# Editing a minibinder against a DUF483 domain-containing protein

The target is a DUF483 domain-containing protein from the TACK group.

Target sequence: MLAEEIVLDGYEGLKSIVDVVKHVKRLVESLPLSDAMAKACSLYRGFPKVVRAIAEAYASGRLLDLEYRLDVELSLTESYRPPVRPALDPEFALTLRLYSLDHQEVGLFLGYPSCCMESFIGEGRMFFDREHERELEEVRRRGLKVVLTAGFIPCSLNCPNAVRAGLLAHLGDLSTIRRLDDELKKRLPHSHPAYQSFYEVLS

Starting binder: SREELIERVALYLRLMEFGLYAYQDLFKEQIEKFEKIKAIANQPGLTEAELEAIIEMLLDLLDEAREKFKEYMKSR

This is the structural model for those sequences.
Amino acid sequence: MLAEEIVLDGYEGLKSIVDVVKHVKRLVESLPLSDAMAKACSLYRGFPKVVRAIAEAYASGRLLDLEYRLDVELSLTESYRPPVRPALDPEFALTLRLYSLDHQEVGLFLGYPSCCMESFIGEGRMFFDREHERELEEVRRRGLKVVLTAGFIPCSLNCPNAVRAGLLAHLGDLSTIRRLDDELKKRLPHSHPAYQSFYEVLS
Amino acid sequence: SREELIERVALYLRLMEFGLYAYQDLFKEQIEKFEKIKAIANQPGLTEAELEAIIEMLLDLLDEAREKFKEYMKSR
């Protein structure tokens, strides 16, 4: 395996997020809540507010019906092993009010690269913009489409770190992404106002 | 193609609506402009040229929002 970088495929990227959620659940099940939260924050120093929110949601029972959804999403993603991971279940994100938590912590929890977070936080790039439009045109001239995890705004549609994180790809054949997205939407209906799908396809 | 432009307009509208209203105290002026652009974009029978103009209007609005959001994030 010459000089290959470790690249998280879509399943591995999603699993790493779900593993954090499940670890926090195990802490809540085995410890008083305050101790579980302190332990979770110690283990996950980059996103203490996120793991606190998860712990509180488990302790209050708000995530019981959503745990099944994460298992389904992970299982479907494993069977397809897509080059880009699907968005973390939008109902899970809504229930935690994930995107109203600290942006730095949410980005770290979701495994977003530091360059993409600097672009969002430091340069105010919370939307696709003129730079992304130019990059998209270049990809289109190669006969390809841009596929992103839904909700992710990269620093560039060519960001190598986003590709390695399983958040971005340039694809000519969308069949795996479309089939997985269709199955996810069928099995995991959701009400998130910003997402139609678990992916965004720019064409 | 016209279909691709329709999809991009729809994407921008969904994302901007979510993001602007998530910070609605910050983006009061931008939300007012956004709703006017959204109303135009919801008209039937838009041509390719009209869709391109809508994307340009959304990108102009995004330039405004970016400036405000950048300042907000620095002050936190």

All structures and binding effects here are computed predictions, not measurements.

## Leu59→Phe and Leu62→Gln

Let's talk about Leu59→Phe and Leu62→Gln, both in the binder's third helix. Together, they are predicted to help binding. Phe59 lies against the target's Asp129, Arg130 and Glu133, as leucine did. Gln62 stays against target Phe127 and Asp129, and its amide adds a hydrogen bond to the backbone of target Phe128. That bond could explain the gain, but this variant cannot separate the edits. Both enter the parent sequence, the best design so far.

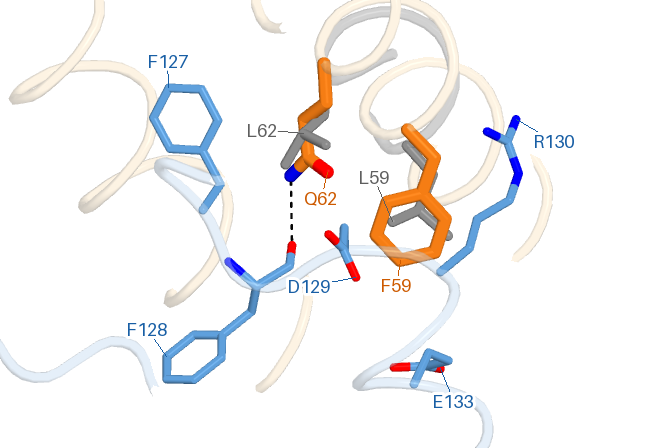
Leu59→Phe and Leu62→Gln beside target Phe127, Phe128, Asp129, Arg130 and Glu133, with old side chains gray, new ones orange and target residues blue. Dashes in these pictures mark polar contacts in a single prediction; some don't hold up in repeat predictions, and the text doesn't count them.

## Arg66→Gln

Arg66→Gln seems to leave predicted affinity about intact. From the third helix, arginine forms a salt bridge and a backbone hydrogen bond with target Glu123, but sits near the like charge of target Arg125. Neutral glutamine instead hydrogen-bonds to the target's Asp129 and the backbone of its Met126 and Phe127. The gains and losses may cancel, and the parent keeps arginine.

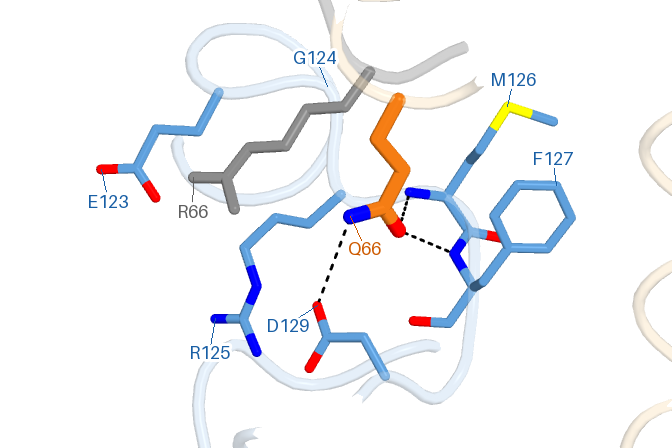
Arg66→Gln with target Glu123 through Phe127 and Asp129.

## Phe27→Asp

When introduced into the binder's second helix, Phe27→Asp greatly impairs predicted binding. The phenyl ring rests on target Met126, whereas aspartate finds no steady partner. Replacing hydrophobic cover for methionine with a short, charged group probably accounts for the loss. Phe27 stays.

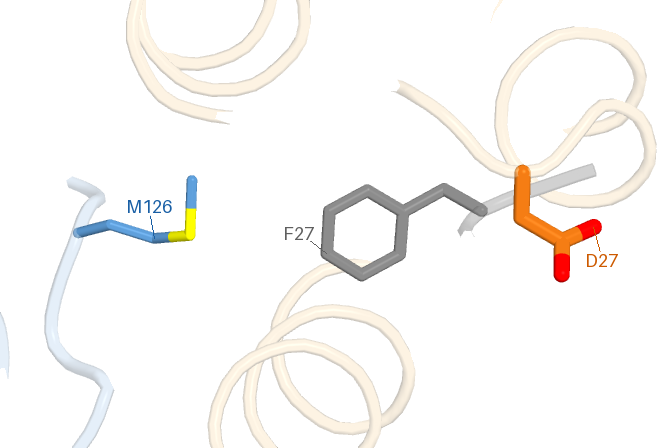
Phe27→Asp near target Met126.

## Met16→Leu and Arg66→Lys

Carrying Met16→Leu and Arg66→Lys, the modelled complex appears far less stable than with the parent sequence. In the first helix, Leu16 still meets target Phe127. Lys66 retains contact with target Gly124 but loses arginine's bonds to target Glu123. Although that is the more visible change, either edit could contribute, and neither is kept.

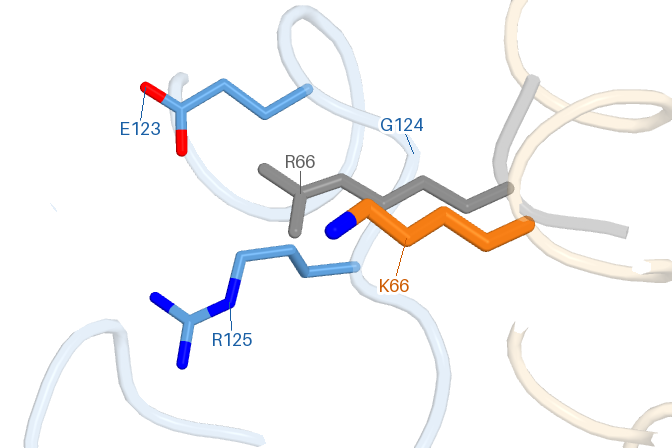
The Arg66→Lys edit of this pair, with target Glu123, Gly124 and Arg125.

## Arg66→Lys

Let's take Arg66→Lys alone. It hurts predicted binding, though less than the pair does. Again the salt bridge and hydrogen bond to target Glu123 disappear. Since neutral glutamine is tolerated and positive lysine is not, hydrogen bonding to this target region seems to matter more than charge alone. The parent is unchanged.

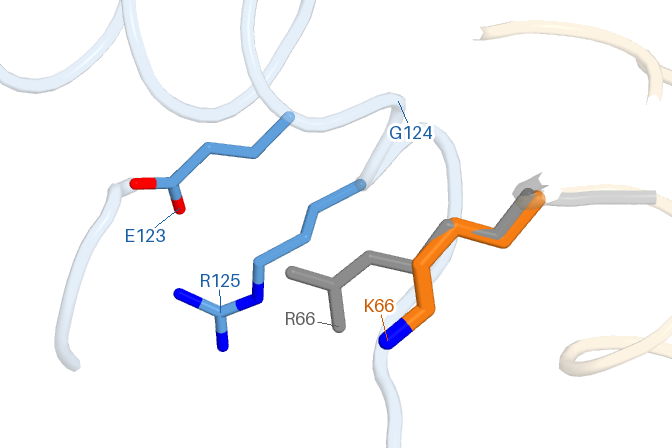
Arg66→Lys beside target Glu123, Gly124 and Arg125.

## Phe59→Glu

Phe59→Glu seems to diminish predicted affinity sharply. Where the ring lay across target Asp129, Arg130 and Glu133, glutamate only grazes the arginine. The binder shifts, and its Glu4 and Arg8 lose salt bridges to target Arg140 and Glu137, respectively. Repulsion from the nearby acidic residues and lost packing are likely causes. The edit is dropped.

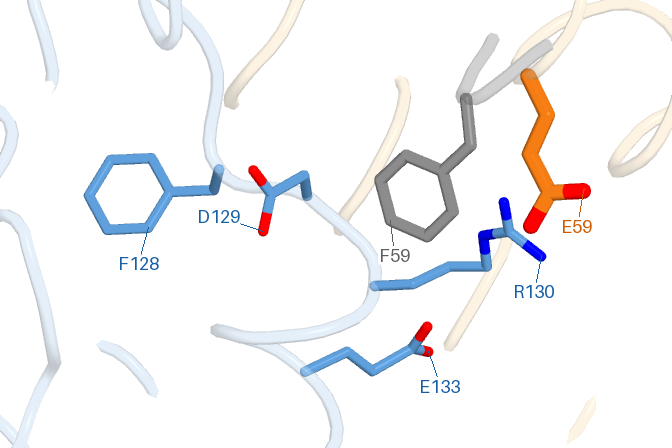
Phe59→Glu with target Phe128, Asp129, Arg130 and Glu133.

## Met16→Leu

When introduced by itself, Met16→Leu impairs predicted binding. Both side chains touch target Phe127, so the contacts offer no clear explanation, though flexible methionine may fit the ring better than branched leucine. Each half of the earlier pair thus carries its own cost. Met16 stays.

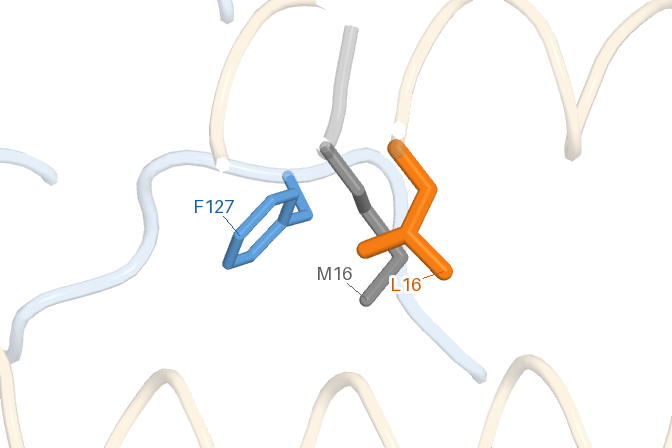
Met16→Leu next to target Phe127.

## Phe18→Tyr

Carrying Phe18→Tyr in the binder's first helix, the modelled complex appears about as stable as the parent's. Either ring sits against target His192, Pro193 and Ala194, although tyrosine loses contact with target Tyr99. The added hydroxyl gains no hydrogen bond to the target, suggesting that the ring does the work. The parent retains phenylalanine.

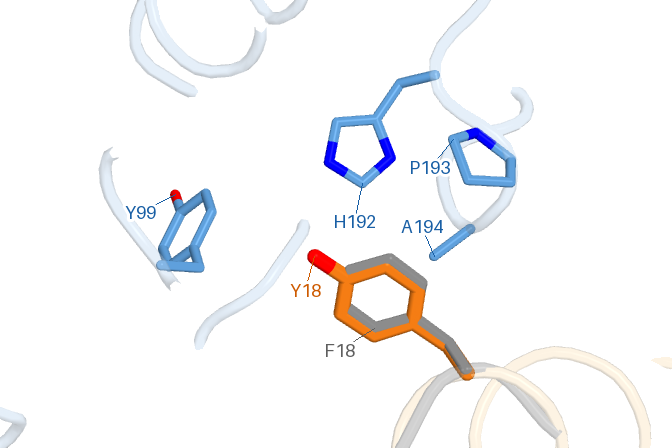
Phe18→Tyr with target Tyr99, His192, Pro193 and Ala194.

## Gly19→Gln

Let's look at Gly19→Gln, also in the first helix. It makes no clear difference to predicted binding. Glycine hardly reaches target Met126 and Phe127, while glutamine contacts both and hydrogen-bonds to the methionine's backbone. Losses elsewhere, including binder Leu11's contact with target Phe128, may offset this. Gly19 remains.

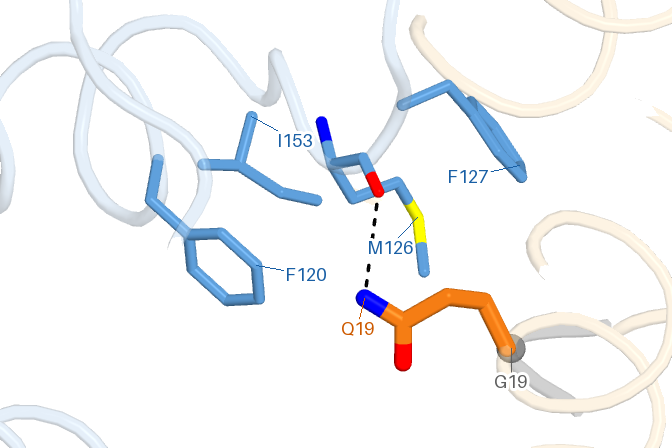
Gly19→Gln among target Phe120, Met126, Phe127 and Ile153.

## Phe59→Asp and Lys70→His

Together, Phe59→Asp and Lys70→His seem to diminish predicted affinity greatly. In the parent's third helix, Phe59 covers target Asp129, Arg130 and Glu133, and Lys70 leans on target Glu123. The variant cannot be placed reliably on the target, so its contacts are unknown. Charge repulsion at position 59 would agree with the glutamate result, but histidine may share the blame. Neither edit is kept.

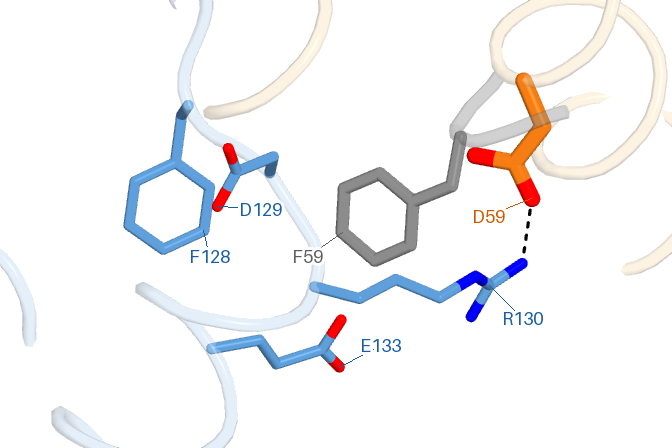
Phe59→Asp with target Phe128, Asp129, Arg130 and Glu133.

## Ala65→Thr

When introduced into the third helix, Ala65→Thr improves predicted binding. Both residues only brush target Phe127, and no new contact accounts for the gain. Threonine's larger, branched side chain may fill the space near the ring a little better. Thr65 joins the parent sequence.

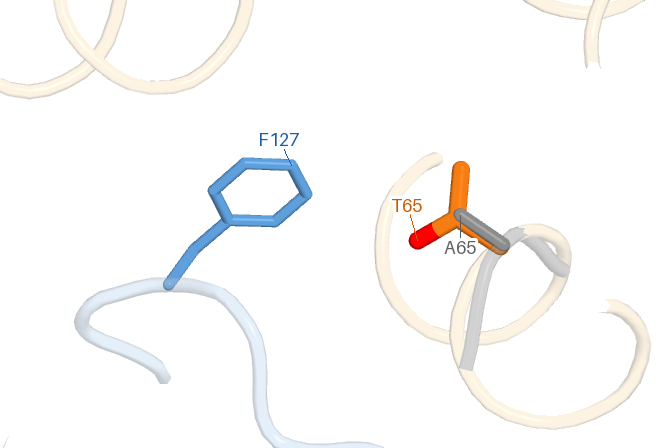
Ala65→Thr near target Phe127.

## Thr65→Ser

Carrying Thr65→Ser, the modelled complex appears less stable than with the new parent. Serine also just skims target Phe127, so direct contacts say little. It keeps threonine's hydroxyl but lacks its methyl group. With alanine also behind threonine, the extra bulk looks like the useful feature, and Thr65 stays.

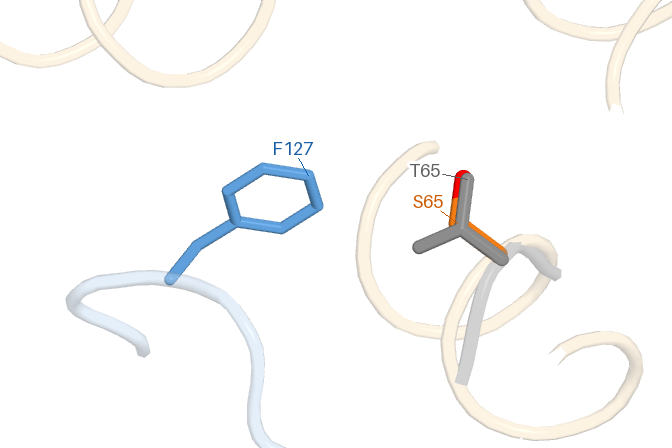
Thr65→Ser near target Phe127.

## Tyr12→Lys

Let's turn to Tyr12→Lys in the first helix. It is predicted to hurt binding. Tyrosine sets its ring against target Phe128 and hydrogen-bonds to target Glu133. Lysine forms a salt bridge with that glutamate but gives up the ring contact, while binder Glu4 loses its salt bridge to target Arg140. The new charge pair apparently cannot repay these losses, so Tyr12 is retained.

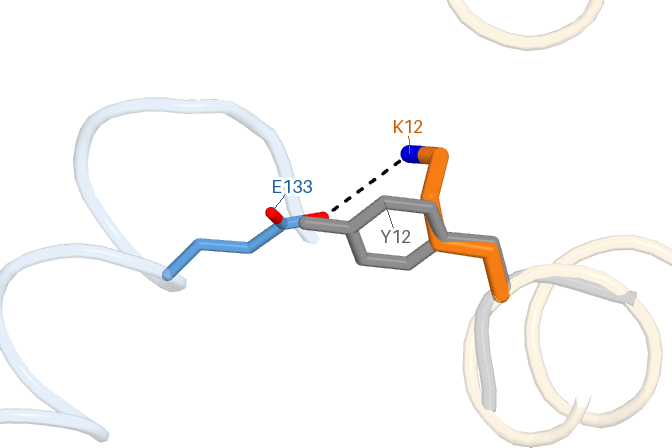
Tyr12→Lys beside target Glu133, with the old binder laid onto the new pose.

## Phe59→Leu

Phe59→Leu, which restores the starting residue, seems to enhance predicted affinity. Leucine touches target Asp129, Arg130 and Glu133 just as the ring did. Elsewhere, binder Leu11, Tyr12 and Leu20 gain contacts with target Leu202, Glu133 and Phe127, respectively, so the smaller side chain may let the first helix settle better. The edit is kept.

This points to Gln62 as the helpful half of the first variant, though only indirectly. Thr65 is now present, and Gln62's backbone hydrogen bond disappears here.

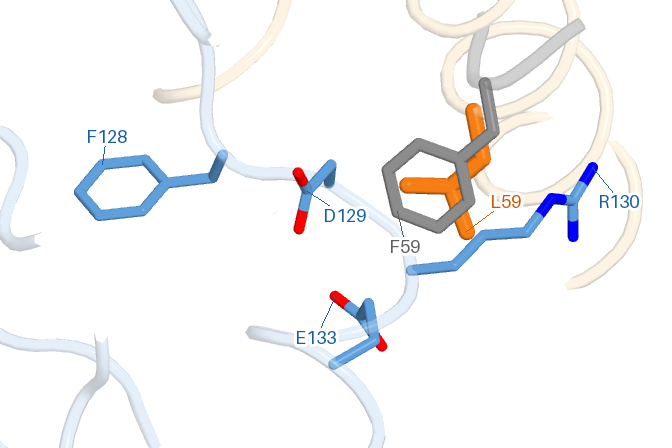
Phe59→Leu with target Phe128, Asp129, Arg130 and Glu133.

## Phe69→Tyr

When introduced into the third helix, Phe69→Tyr impairs predicted binding. Phenylalanine nestles against target Phe120, Gly124 and Met126, whereas tyrosine keeps only the glycine contact. Its hydroxyl is probably too polar or bulky for this hydrophobic spot. Phe69 stays.

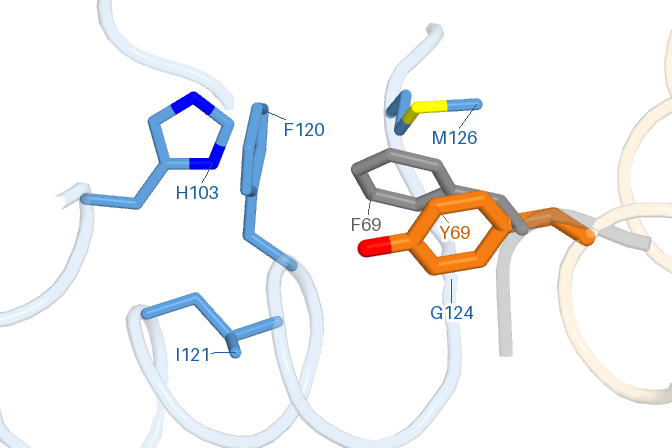
Phe69→Tyr among target His103, Phe120, Ile121, Gly124 and Met126.

## What this target wants

The best design differs from the start by Leu62→Gln and Ala65→Thr. It is predicted to bind far better, with a confidently modelled interface.

Final binder: SREELIERVALYLRLMEFGLYAYQDLFKEQIEKFEKIKAIANQPGLTEAELEAIIEMLLDLQDETREKFKEYMKSR

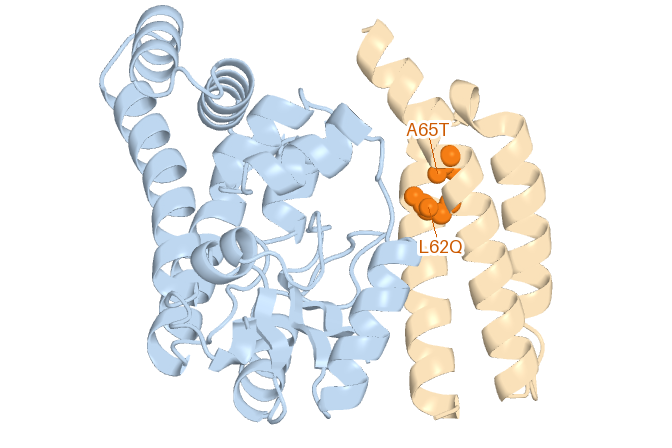
The final complex, with the target pale blue, the binder pale orange and the side chains from Leu62→Gln and Ala65→Thr as orange spheres.

The predictions favor hydrophobic cover for the target's loop from Met126 to Phe128. On the binder, that means phenylalanine at 27 and 69, methionine at 16 and tyrosine at 12, with threonine at 65 and probably glutamine at 62 alongside. At binder position 18, either phenylalanine or tyrosine suits the target's His192 to Ala194 patch.

Around this core, binder position 66 favors a side chain that hydrogen-bonds to the target, as arginine and glutamine do, and position 59 does best with leucine. The models also pair binder Glu56, Asp60 and Asp63 with target Arg130, and binder Glu4, Arg8 and Arg14 with target Arg140, Glu133 and Glu200, though no variant edits these positions.

The predictions argue against acidic residues at binder positions 27 and 59 and lysine at 12 and 66. They also disfavor the mild-looking swaps to leucine at 16, serine at 65 and tyrosine at 69.